The target was methylated-DNA--protein-cysteine methyltransferase from the Terrabacteria group: MDGAGFQGRVAAAVAAIPPGTVSTYGEVAVEAGFTTGASRAVGNVLQRVEGLPWWRVVTASGRLVPGLEERHAQLLRAEGVALSAGRVGLPGARRPASSARPPAGEHR

The starting binder was an antibody Fv: VH: EVQLQQSGPELVKPGASVKISCKASGYDFTLSFMHWVKQSHGKSLEWVGYTNSFYGNIGYNQKFKSKATLTLDNSSRTAYMELRSLTSEDSAVYYCVRGNLDTTSSGLDYWGQGTTLTVSS VL: DIKMTQSPSSMYASLGERVTITCKASQGIYKFLSWFQQKPGKSPKTLIYRASTLADGVPSRFSGSGSGQDYSLTISSLEYEDMGIYYCLQRIIEPYTFGAGTKLELK

Backbone model:
Amino acid sequence: MDGAGFQGRVAAAVAAIPPGTVSTYGEVAVEAGFTTGASRAVGNVLQRVEGLPWWRVVTASGRLVPGLEERHAQLLRAEGVALSAGRVGLPGARRPASSARPPAGEHR
Amino acid sequence: EVQLQQSGPELVKPGASVKISCKASGYDFTLSFMHWVKQSHGKSLEWVGYTNSFYGNIGYNQKFKSKATLTLDNSSRTAYMELRSLTSEDSAVYYCVRGNLDTTSSGLDYWGQGTTLTVSS
Amino acid sequence: DIKMTQSPSSMYASLGERVTITCKASQGIYKFLSWFQQKPGKSPKTLIYRASTLADGVPSRFSGSGSGQDYSLTISSLEYEDMGIYYCLQRIIEPYTFGAGTKLELK
């Protein structure tokens, strides 16, 4: 593995999420070539690597980033993503099927 | 509209410390990174580290970890870099550079005017 | 640390020429590469981010390309105001690292 292993692959996977769609942390981990067990580590990458569309990543239940819910919602609404009771309604906002293997399970 | 105003030039003696400030305006400081970059005579650019305003985390280039301390004050929208135990090798222009978390723009997207530090022997 | 090798270190070019500057990373950087221009006495200015996206206000004669380890900046038709030093930066693996720069001078 080159030196840009986990962080680079996760960053690339997040950068590929189209506007107006979302992915879960577990889906990003799988798209990057890991397991849903890497969901927390995906969050760590989003805190370190700037310039990623971090607002397109939510929990399996559609929860927004704790402490930033209002800003997160603003960014999603600007892309046409619907929110109900402060959550993203899954699955209608998921990434296109061509980049997704079915999510293995719920994370966070 | 984005502005990064750095503190003025410093002329100091070896062994001293300095604290360089970078005051931001025209954007939401709390949703940003602030990076620091050293430019040595002869055009060399080196990344010193960053502060992340909304998570509060700080990252350092290991080369500078014993030399620099990065801090921020969200209420005044100001980032700081303190350089300690100064030697002539620390003489350089230091830039603060904004990274923005609200767009897909990559980091280092807006540069301050620079602060010239001269450490006289 | 990822080494960023810029080529050439300096060059002369005539007005209207197509100019290409390259930057090679010592390992893959997933297109997390930026290009900056610095004129004498001024702060650097971001030209390109994420390898190929033009920053706001940058003339369309500038373009970037590349993937993996190999990246380039192209000026399609050189203008007088394009003289200066050009730097690349990888911004995915800490410590973030700059190339040594390419000085572009009028022939």
């Amino acid at each position: 593995m080159d030196g840009a292993g986990f962080q680079g692959r996760v960053a690339a996977a997040v950068a590929a999420i189209p506007p107006g769609t979302v992915s879960t942390y577990g889906e990003v981990a799988v798209e990057a070539g890991f397991t849903t067990g890497a969901s927390r580590a995906v969050g760590n990458v989003l805190q370190r690597v700037e310039g990623l569309p971090w607002w397109r990543v939510v929990t399996a239940s559609g929860r927004l980033v704790p402490g930033l819910e209002e800003r997160h919602a603003q960014l999603l609404r600007a892309e046409g993503v619907a929110l109900s009771a402060g959550r993203v309604g899954l699955p209608g906002a998921r990434r296109p099927a061509s980049s997704a293997r079915p999510p293995a399970g719920e994370h966070r | 509209e984005v502005q990064l105003q750095q503190s003025g030039p410093e002329l100091v003696k070896p062994g001293a410390s300095v604290k360089i400030s970078c005051k931001a305006s025209g954007y939401d400081f709390t949703l940003s990174f602030m990076h620091w970059v050293k430019q040595s005579h002869g055009k060399s650019l080196e990344w010193v580290g960053y502060t992340n305003s909304f998570y509060g985390n700080i990252g350092y280039n290991q080369k500078f970890k014993s030399k620099a301390t990065l801090t921020l004050d969200n209420s005044s929208r100001t980032a700081y870099m303190e350089l300690r135990s100064l030697t002539s090798e620390d003489s350089a222009v230091y830039y603060c550079v904004r990274g923005n978390l609200d767009t897909t723009s990559s980091g280092l997207d807006y540069w301050g005017q620079g602060t010239t530090l001269t450490v006289s022997s | 640390d990822i080494k960023m090798t810029q080529s050439p270190s300096s060059m002369y070019a005539s007005l209207g020429e197509r100019v290409t500057i390259t930057c090679k990373a010592s390992q893959g950087i997933y297109k997390f590469l930026s290009w900056f221009q610095q004129k004498p006495g001024k702060s650097p200015k971001t030209l390109i981010y994420r390898a190929s996206t033009l920053a706001d206000g940058v003339p369309s004669r500038f373009s970037g390309s590349g993937s993996g380890q190999d990246y380039s900046l192209t000026i399609s038709s050189l203008e007088y105001e394009d003289m200066g030093i050009y730097y690349c930066l990888q911004r995915i693996i800490e410590p973030y690292t700059f190339g040594a720069g390419t000085k572009l001078e009028l022939k």

The site centred on the L46–R56 stretch, whose V49–P53 loop presented acidic E50 and accessible backbone. The A4–A15 helix lay to one side, and G67, L68 and R71 to the other.

Binder residues carry H: (heavy) or L: (light), target residues have no prefix, and numbering is sequential along each chain. All structures and effects on binding were inferred from computer predictions rather than measured. The starting Fv served as the first reference.

## Design 1: Both chains

H:F33Y + H:G107N + L:I92Q replaced a ring lying against R48 and E50, a glycine grazing E50, and an isoleucine touching G8 and V49 whose backbone bonded to Q7. Computed binding fell sharply. The complex could not be modelled reliably, leaving the cause unclear.

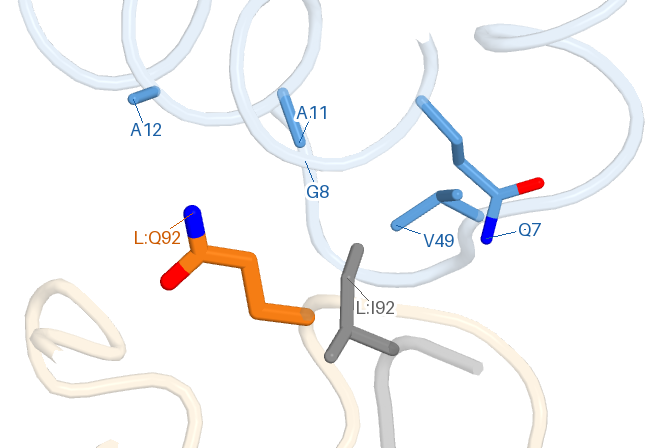
L:I92Q near Q7, G8 and V49, with the old side chain gray, the new one orange and target residues blue. Here and below, any dashes link polar atoms that lie close in one sampled model; a bond that most other predictions lack is treated as absent in the text.

## Design 2: CDR-H3 and CDR-L1

H:L101E + L:Y30R + L:F32W changed a residue whose backbone bonded to W54, a tyrosine contacting D2 and the first helix, and a phenylalanine against A11 and L52. The design was predicted to bind far worse. Its placement was too uncertain to implicate any one replacement.

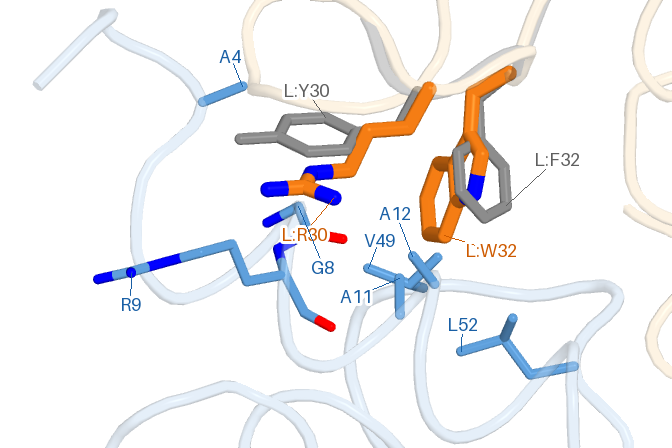
L:Y30R + L:F32W, laid onto the earlier pose, near G8, R9, A11, A12 and L52.

## Design 3: Smaller side chains

H:T104A + L:I92V trimmed the threonine against P53 and W55 and the isoleucine against G8 and V49. The pair was predicted to be beneficial and gave the new reference. Alanine kept both contacts, while valine retained only the backbone hydrogen bond to Q7. L:Y30 lost its bond to D2, but H:L31 reached L68, H:F54 reached G67 and L:F32 reached A12. Less bulk may have let the Fv settle closer.

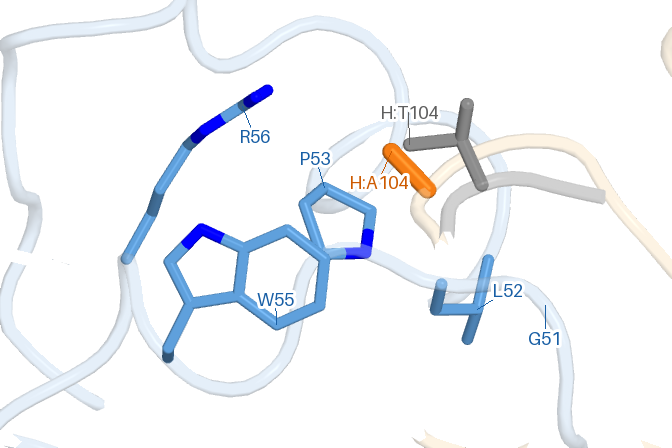
H:T104A beside P53 and W55.

## Design 4: Two phenylalanines

H:F33Y + L:F32I altered the rings covering R48–E50 and A11, A12 and L52, respectively. The result was expected to be a much weaker binder, and no dependable pose emerged. H:F33Y also appeared in design 1, suggesting a poorly accommodated hydroxyl, though it was not isolated.

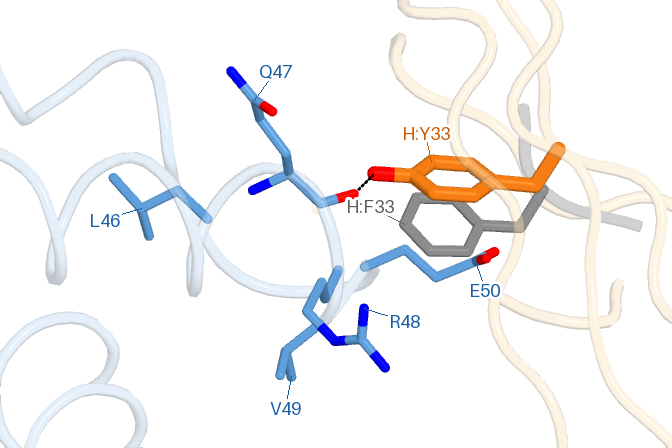
H:F33Y beside Q47, R48, V49 and E50.

## Design 5: CDR-H3 and CDR-L3

Before H:L101Y + H:T103S + L:I93V, the leucine touched E50 and bonded through its backbone to W54, the threonine skimmed G51, L52 and W55, and the isoleucine met A4. Computed binding went up, making this the reference. Tyrosine added packing against W54 and a hydrogen bond to the L46 backbone, and valine still met A4. H:S103 and H:S105 formed backbone-to-backbone bonds with L52 and G51, so closer pairing of the two loops probably helped.

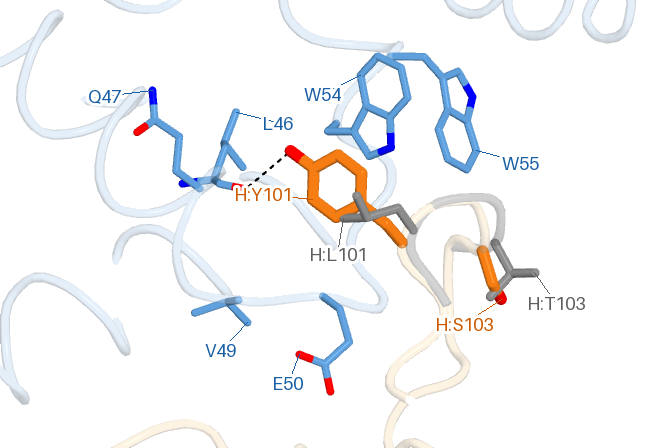
H:L101Y + H:T103S near L46, E50, W54 and W55.

## Design 6: Exchanging aromatics

H:F33I + H:N100Y + L:R50Y replaced the ring over R48–E50, an asparagine paired backbone-to-backbone with G51, and an arginine grazing A15. The combination was predicted to be strongly deleterious. Isoleucine reached only E50, neither tyrosine made substantial contact, and the backbone bonds from H:N100 and H:S103 disappeared. The central loop was probably held less snugly.

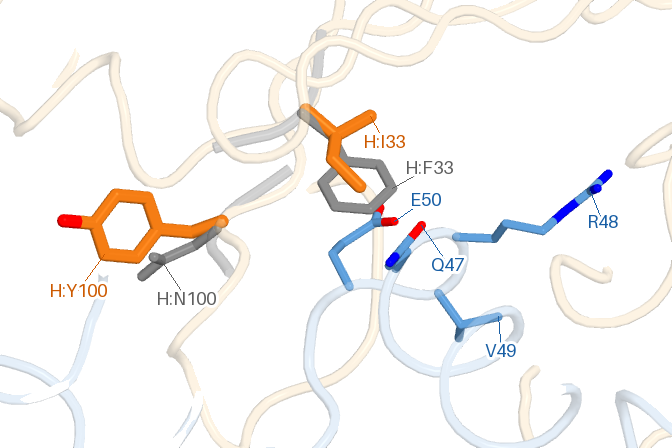
H:F33I + H:N100Y near R48, V49 and E50.

## Design 7: Starting residues revisited

H:Y101L + H:A104T + L:V93I restored starting residues where tyrosine contacted L46, E50 and W54, alanine met P53 and W55, and valine met A4. This was predicted to bind worse. The L46 bond and P53 packing vanished, as did the backbone bonds from H:S103 and H:S105. Both serines were still present, so their pairing apparently depended on the surrounding residues.

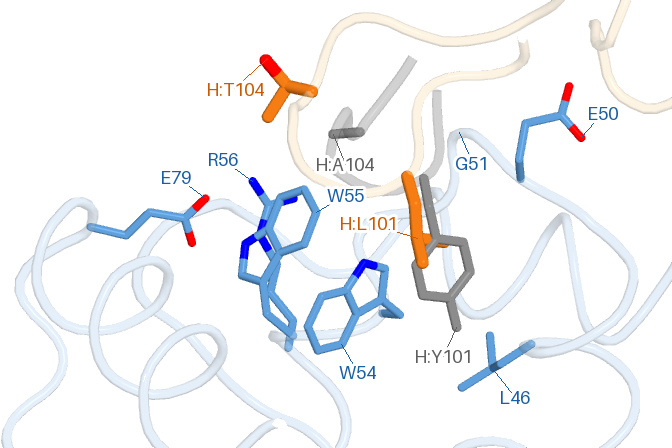
H:Y101L + H:A104T near L46, W54 and W55.

## Design 8: Relocating a glutamate

H:S103E + L:E94V replaced the serine paired with L52 and the glutamate salt-bridged to R48. Computed binding dropped steeply. Both interactions were lost: the new glutamate only brushed the target, and valine found no consistent partner. Either loss could have contributed.

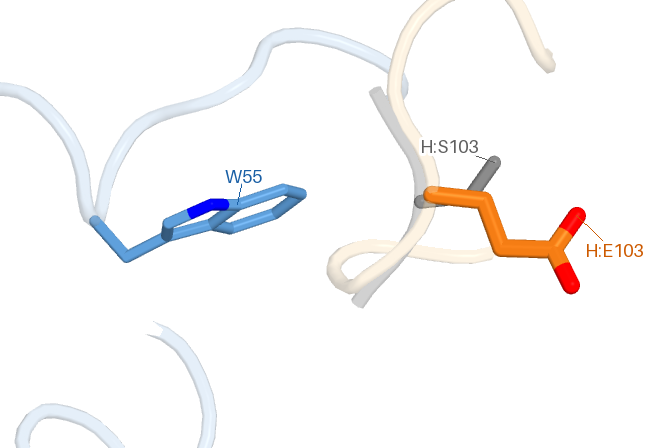
H:S103E beside W55.

## Design 9: Around Q47, R48 and G51

H:Y55F + H:N100P + L:E94T involved the ring against Q47, the backbone partner of G51 and the bridge to R48. A weaker binder was expected from this model. Phenylalanine still met Q47, but the other two interactions and the H:S103 bond to L52 were gone. Proline lacks an amide hydrogen and restricts the backbone, which may have disturbed loop pairing.

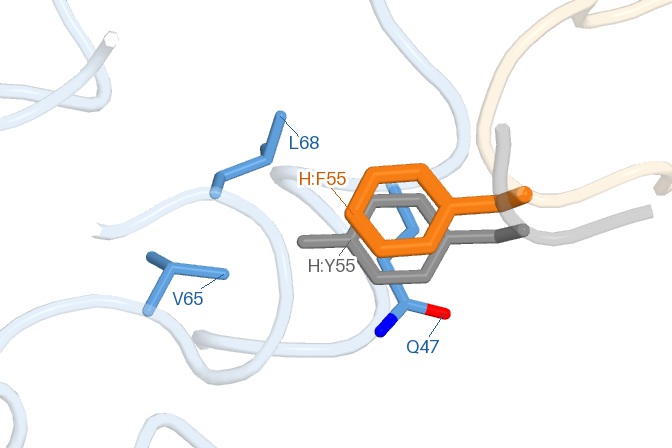
H:Y55F near Q47, V65 and L68.

## Design 10: Two added charges

In H:S105D + L:Y96R, the outgoing serine had paired with G51, while the tyrosine only grazed Q7, R48 and V49. The design was predicted to bind better and became the reference. L:R96 bonded to the R48 backbone and salt-bridged E50, which also gained a bridge from L:R91 and packing from H:L108. Positive charge around this carboxylate plausibly outweighed losing the L:E94 bridge and the backbone bonds from H:S103 and H:S105.

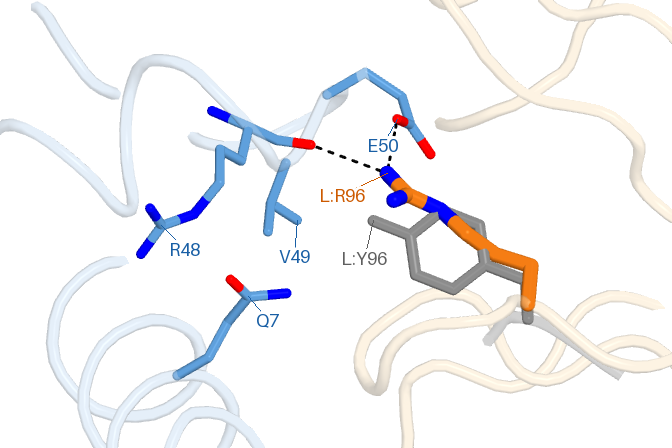
L:Y96R near Q7, R48, V49 and E50.

## Design 11: CDR-H1 and CDR-H2

H:H35K + H:Y55L replaced a histidine hydrogen-bonded to E50 and the tyrosine against Q47. Predicted binding was far worse. Lysine did bridge to E50 and leucine still touched Q47, but acidic H:D109 came close to E50, and H:N57 lost its bond to the Q47 backbone. Repulsion and a shifted fit may have cost more than the bridge returned.

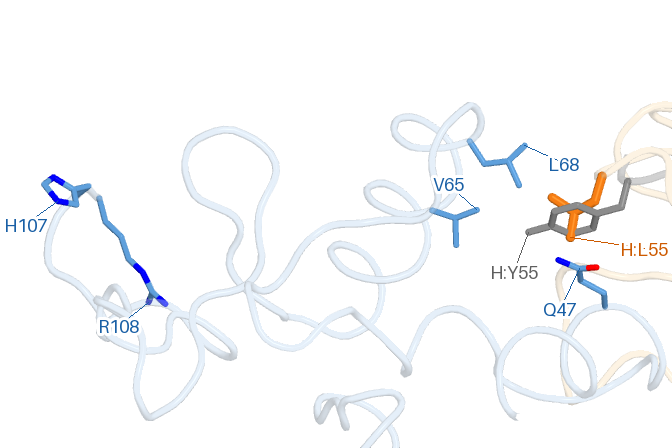
H:Y55L near Q47, V65 and L68.

## Design 12: A methyl and a hydroxyl

H:G99A + H:Y101F modified a glycine skimming E50 and the tyrosine against W54. The pair was predicted to be roughly neutral, and the reference stayed. Alanine met E50, while phenylalanine kept the W54 contacts and reached L68. Losses elsewhere, including the H:N100 bond to G51, may have offset these gains. The tyrosine hydroxyl appeared dispensable.

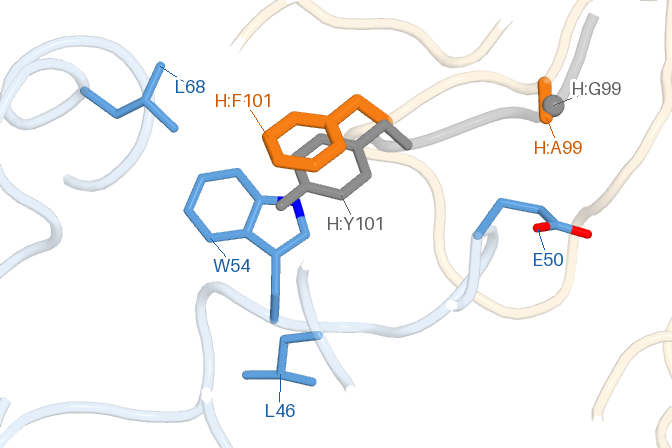
H:G99A + H:Y101F near E50, W54 and L68.

## Design 13: Heavy-chain aromatics

H:F33L + H:F54R + H:Y55I removed the rings contacting Q47–E50, G67 and L68, and Q47, respectively. Computed binding went down. Leucine covered only R48 and E50, and arginine kept L68 but traded G67 for a bond to the P66 backbone. Isoleucine still touched Q47, although H:N57 let go of it. Reduced aromatic packing was a plausible cause.

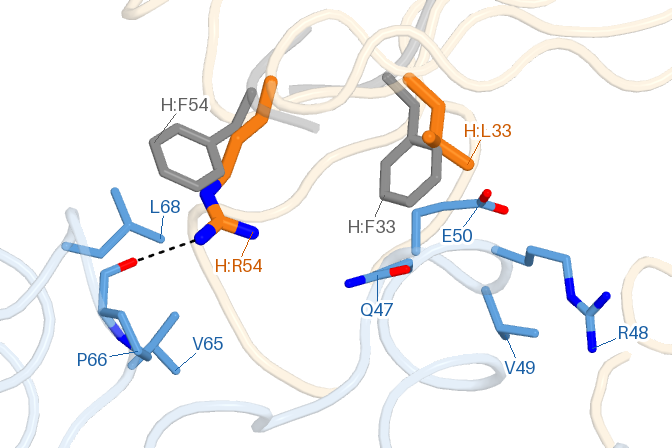
H:F33L + H:F54R near R48, E50, P66 and L68.

## Design 14: CDR-H1 and CDR-L1

H:F33L + L:Y30W changed the phenylalanine over Q47–E50 and the tyrosine along G8, R9 and A12. Computed binding hardly moved, and neither replacement was kept. Tryptophan covered the same helix residues, while leucine held only R48 and the H:N57 bond was again lost. Unless tryptophan compensated, leucine was tolerated, pointing to the CDR-H2 replacements as the likelier cost in design 13.

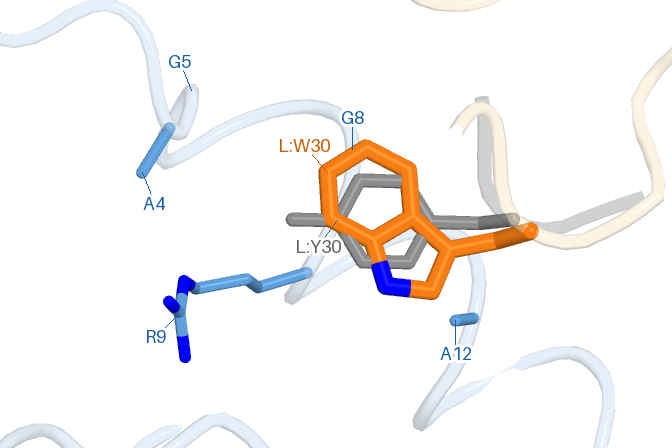
L:Y30W beside G8, R9 and A12.

## Design 15: Relocating an arginine

H:L108R + L:R91Y replaced the leucine against E50 and an arginine holding both its backbone and its carboxylate. This was expected to be a far weaker binder. The new arginine made no lasting contact, tyrosine merely brushed V49 and E50, and H:D109 approached E50. Although L:E94 regained R48, poorer charge balance around E50 probably dominated.

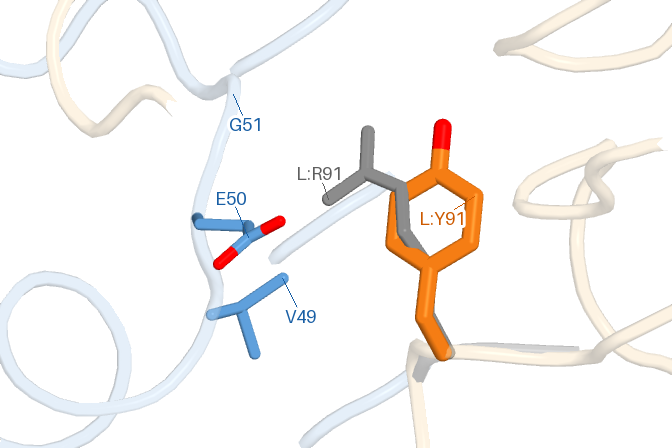
L:R91Y beside V49, E50 and G51.

## Design 16: Neighbours in CDR-H3

H:Y101I + H:D102Q exchanged the tyrosine against W54 and the aspartate bridged to R71. Predicted binding was about unchanged, so the reference stood. Isoleucine kept the backbone bond to W54 and leaned on E50, while glutamine lay against R71 and hydrogen-bonded to it. These contacts seemed adequate substitutes for the ring and the charge.

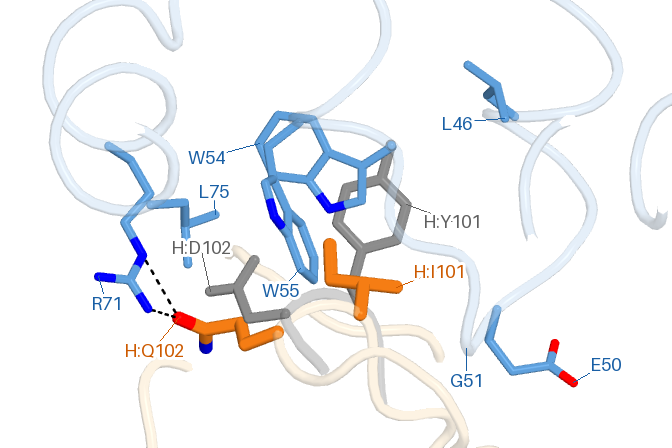
H:Y101I + H:D102Q near E50, W54 and R71.

## The final design and the target's preferences

Design 10 was the best overall, with a confidently modelled interface and far better predicted binding than the start. It carried H:L101Y + H:T103S + H:T104A + H:S105D + L:I92V + L:I93V + L:Y96R.

Its sequence was: VH: EVQLQQSGPELVKPGASVKISCKASGYDFTLSFMHWVKQSHGKSLEWVGYTNSFYGNIGYNQKFKSKATLTLDNSSRTAYMELRSLTSEDSAVYYCVRGNYDSADSGLDYWGQGTTLTVSS VL: DIKMTQSPSSMYASLGERVTITCKASQGIYKFLSWFQQKPGKSPKTLIYRASTLADGVPSRFSGSGSGQDYSLTISSLEYEDMGIYYCLQRVVEPRTFGAGTKLELK

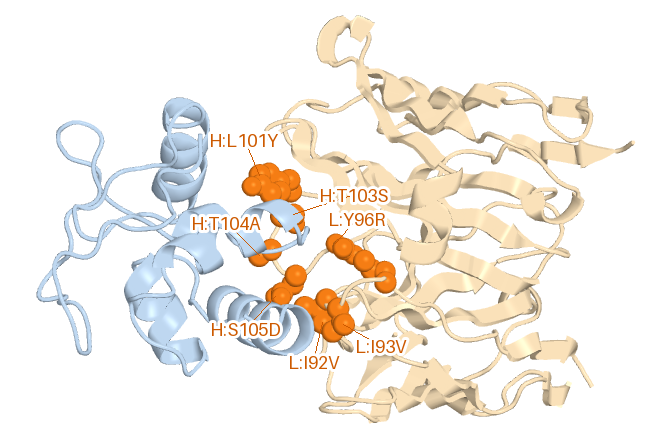
The final complex, with the target pale blue, the binder pale orange and side chains differing from the start as orange spheres.

The predictions favored a binder organized around E50, with arginines at L:91 and L:96, histidine at H:35 and nonpolar packing from H:F33 and H:L108. They also favored hydrogen bonds to the target backbone, from H:N52 and H:N57 to Q47 and from H:N100 to G51.

Around that core, the preferred designs had aromatics at L:30 and L:32 against the first helix, aromatics at H:54 and H:55 against L68 and Q47, and compact side chains at H:103, H:104, L:92 and L:93. H:101 accepted tyrosine, phenylalanine or isoleucine, each keeping the backbone bond to W54, and H:102 accepted aspartate or glutamine facing R71.

Because replacements came in groups, individual warnings remain tentative. The predictions disfavored combinations that put tyrosine or isoleucine at H:33, tyrosine or proline at H:100, or an uncharged residue at L:94, as well as those that brought acidic H:D109 close to E50, even when a salt bridge formed in return.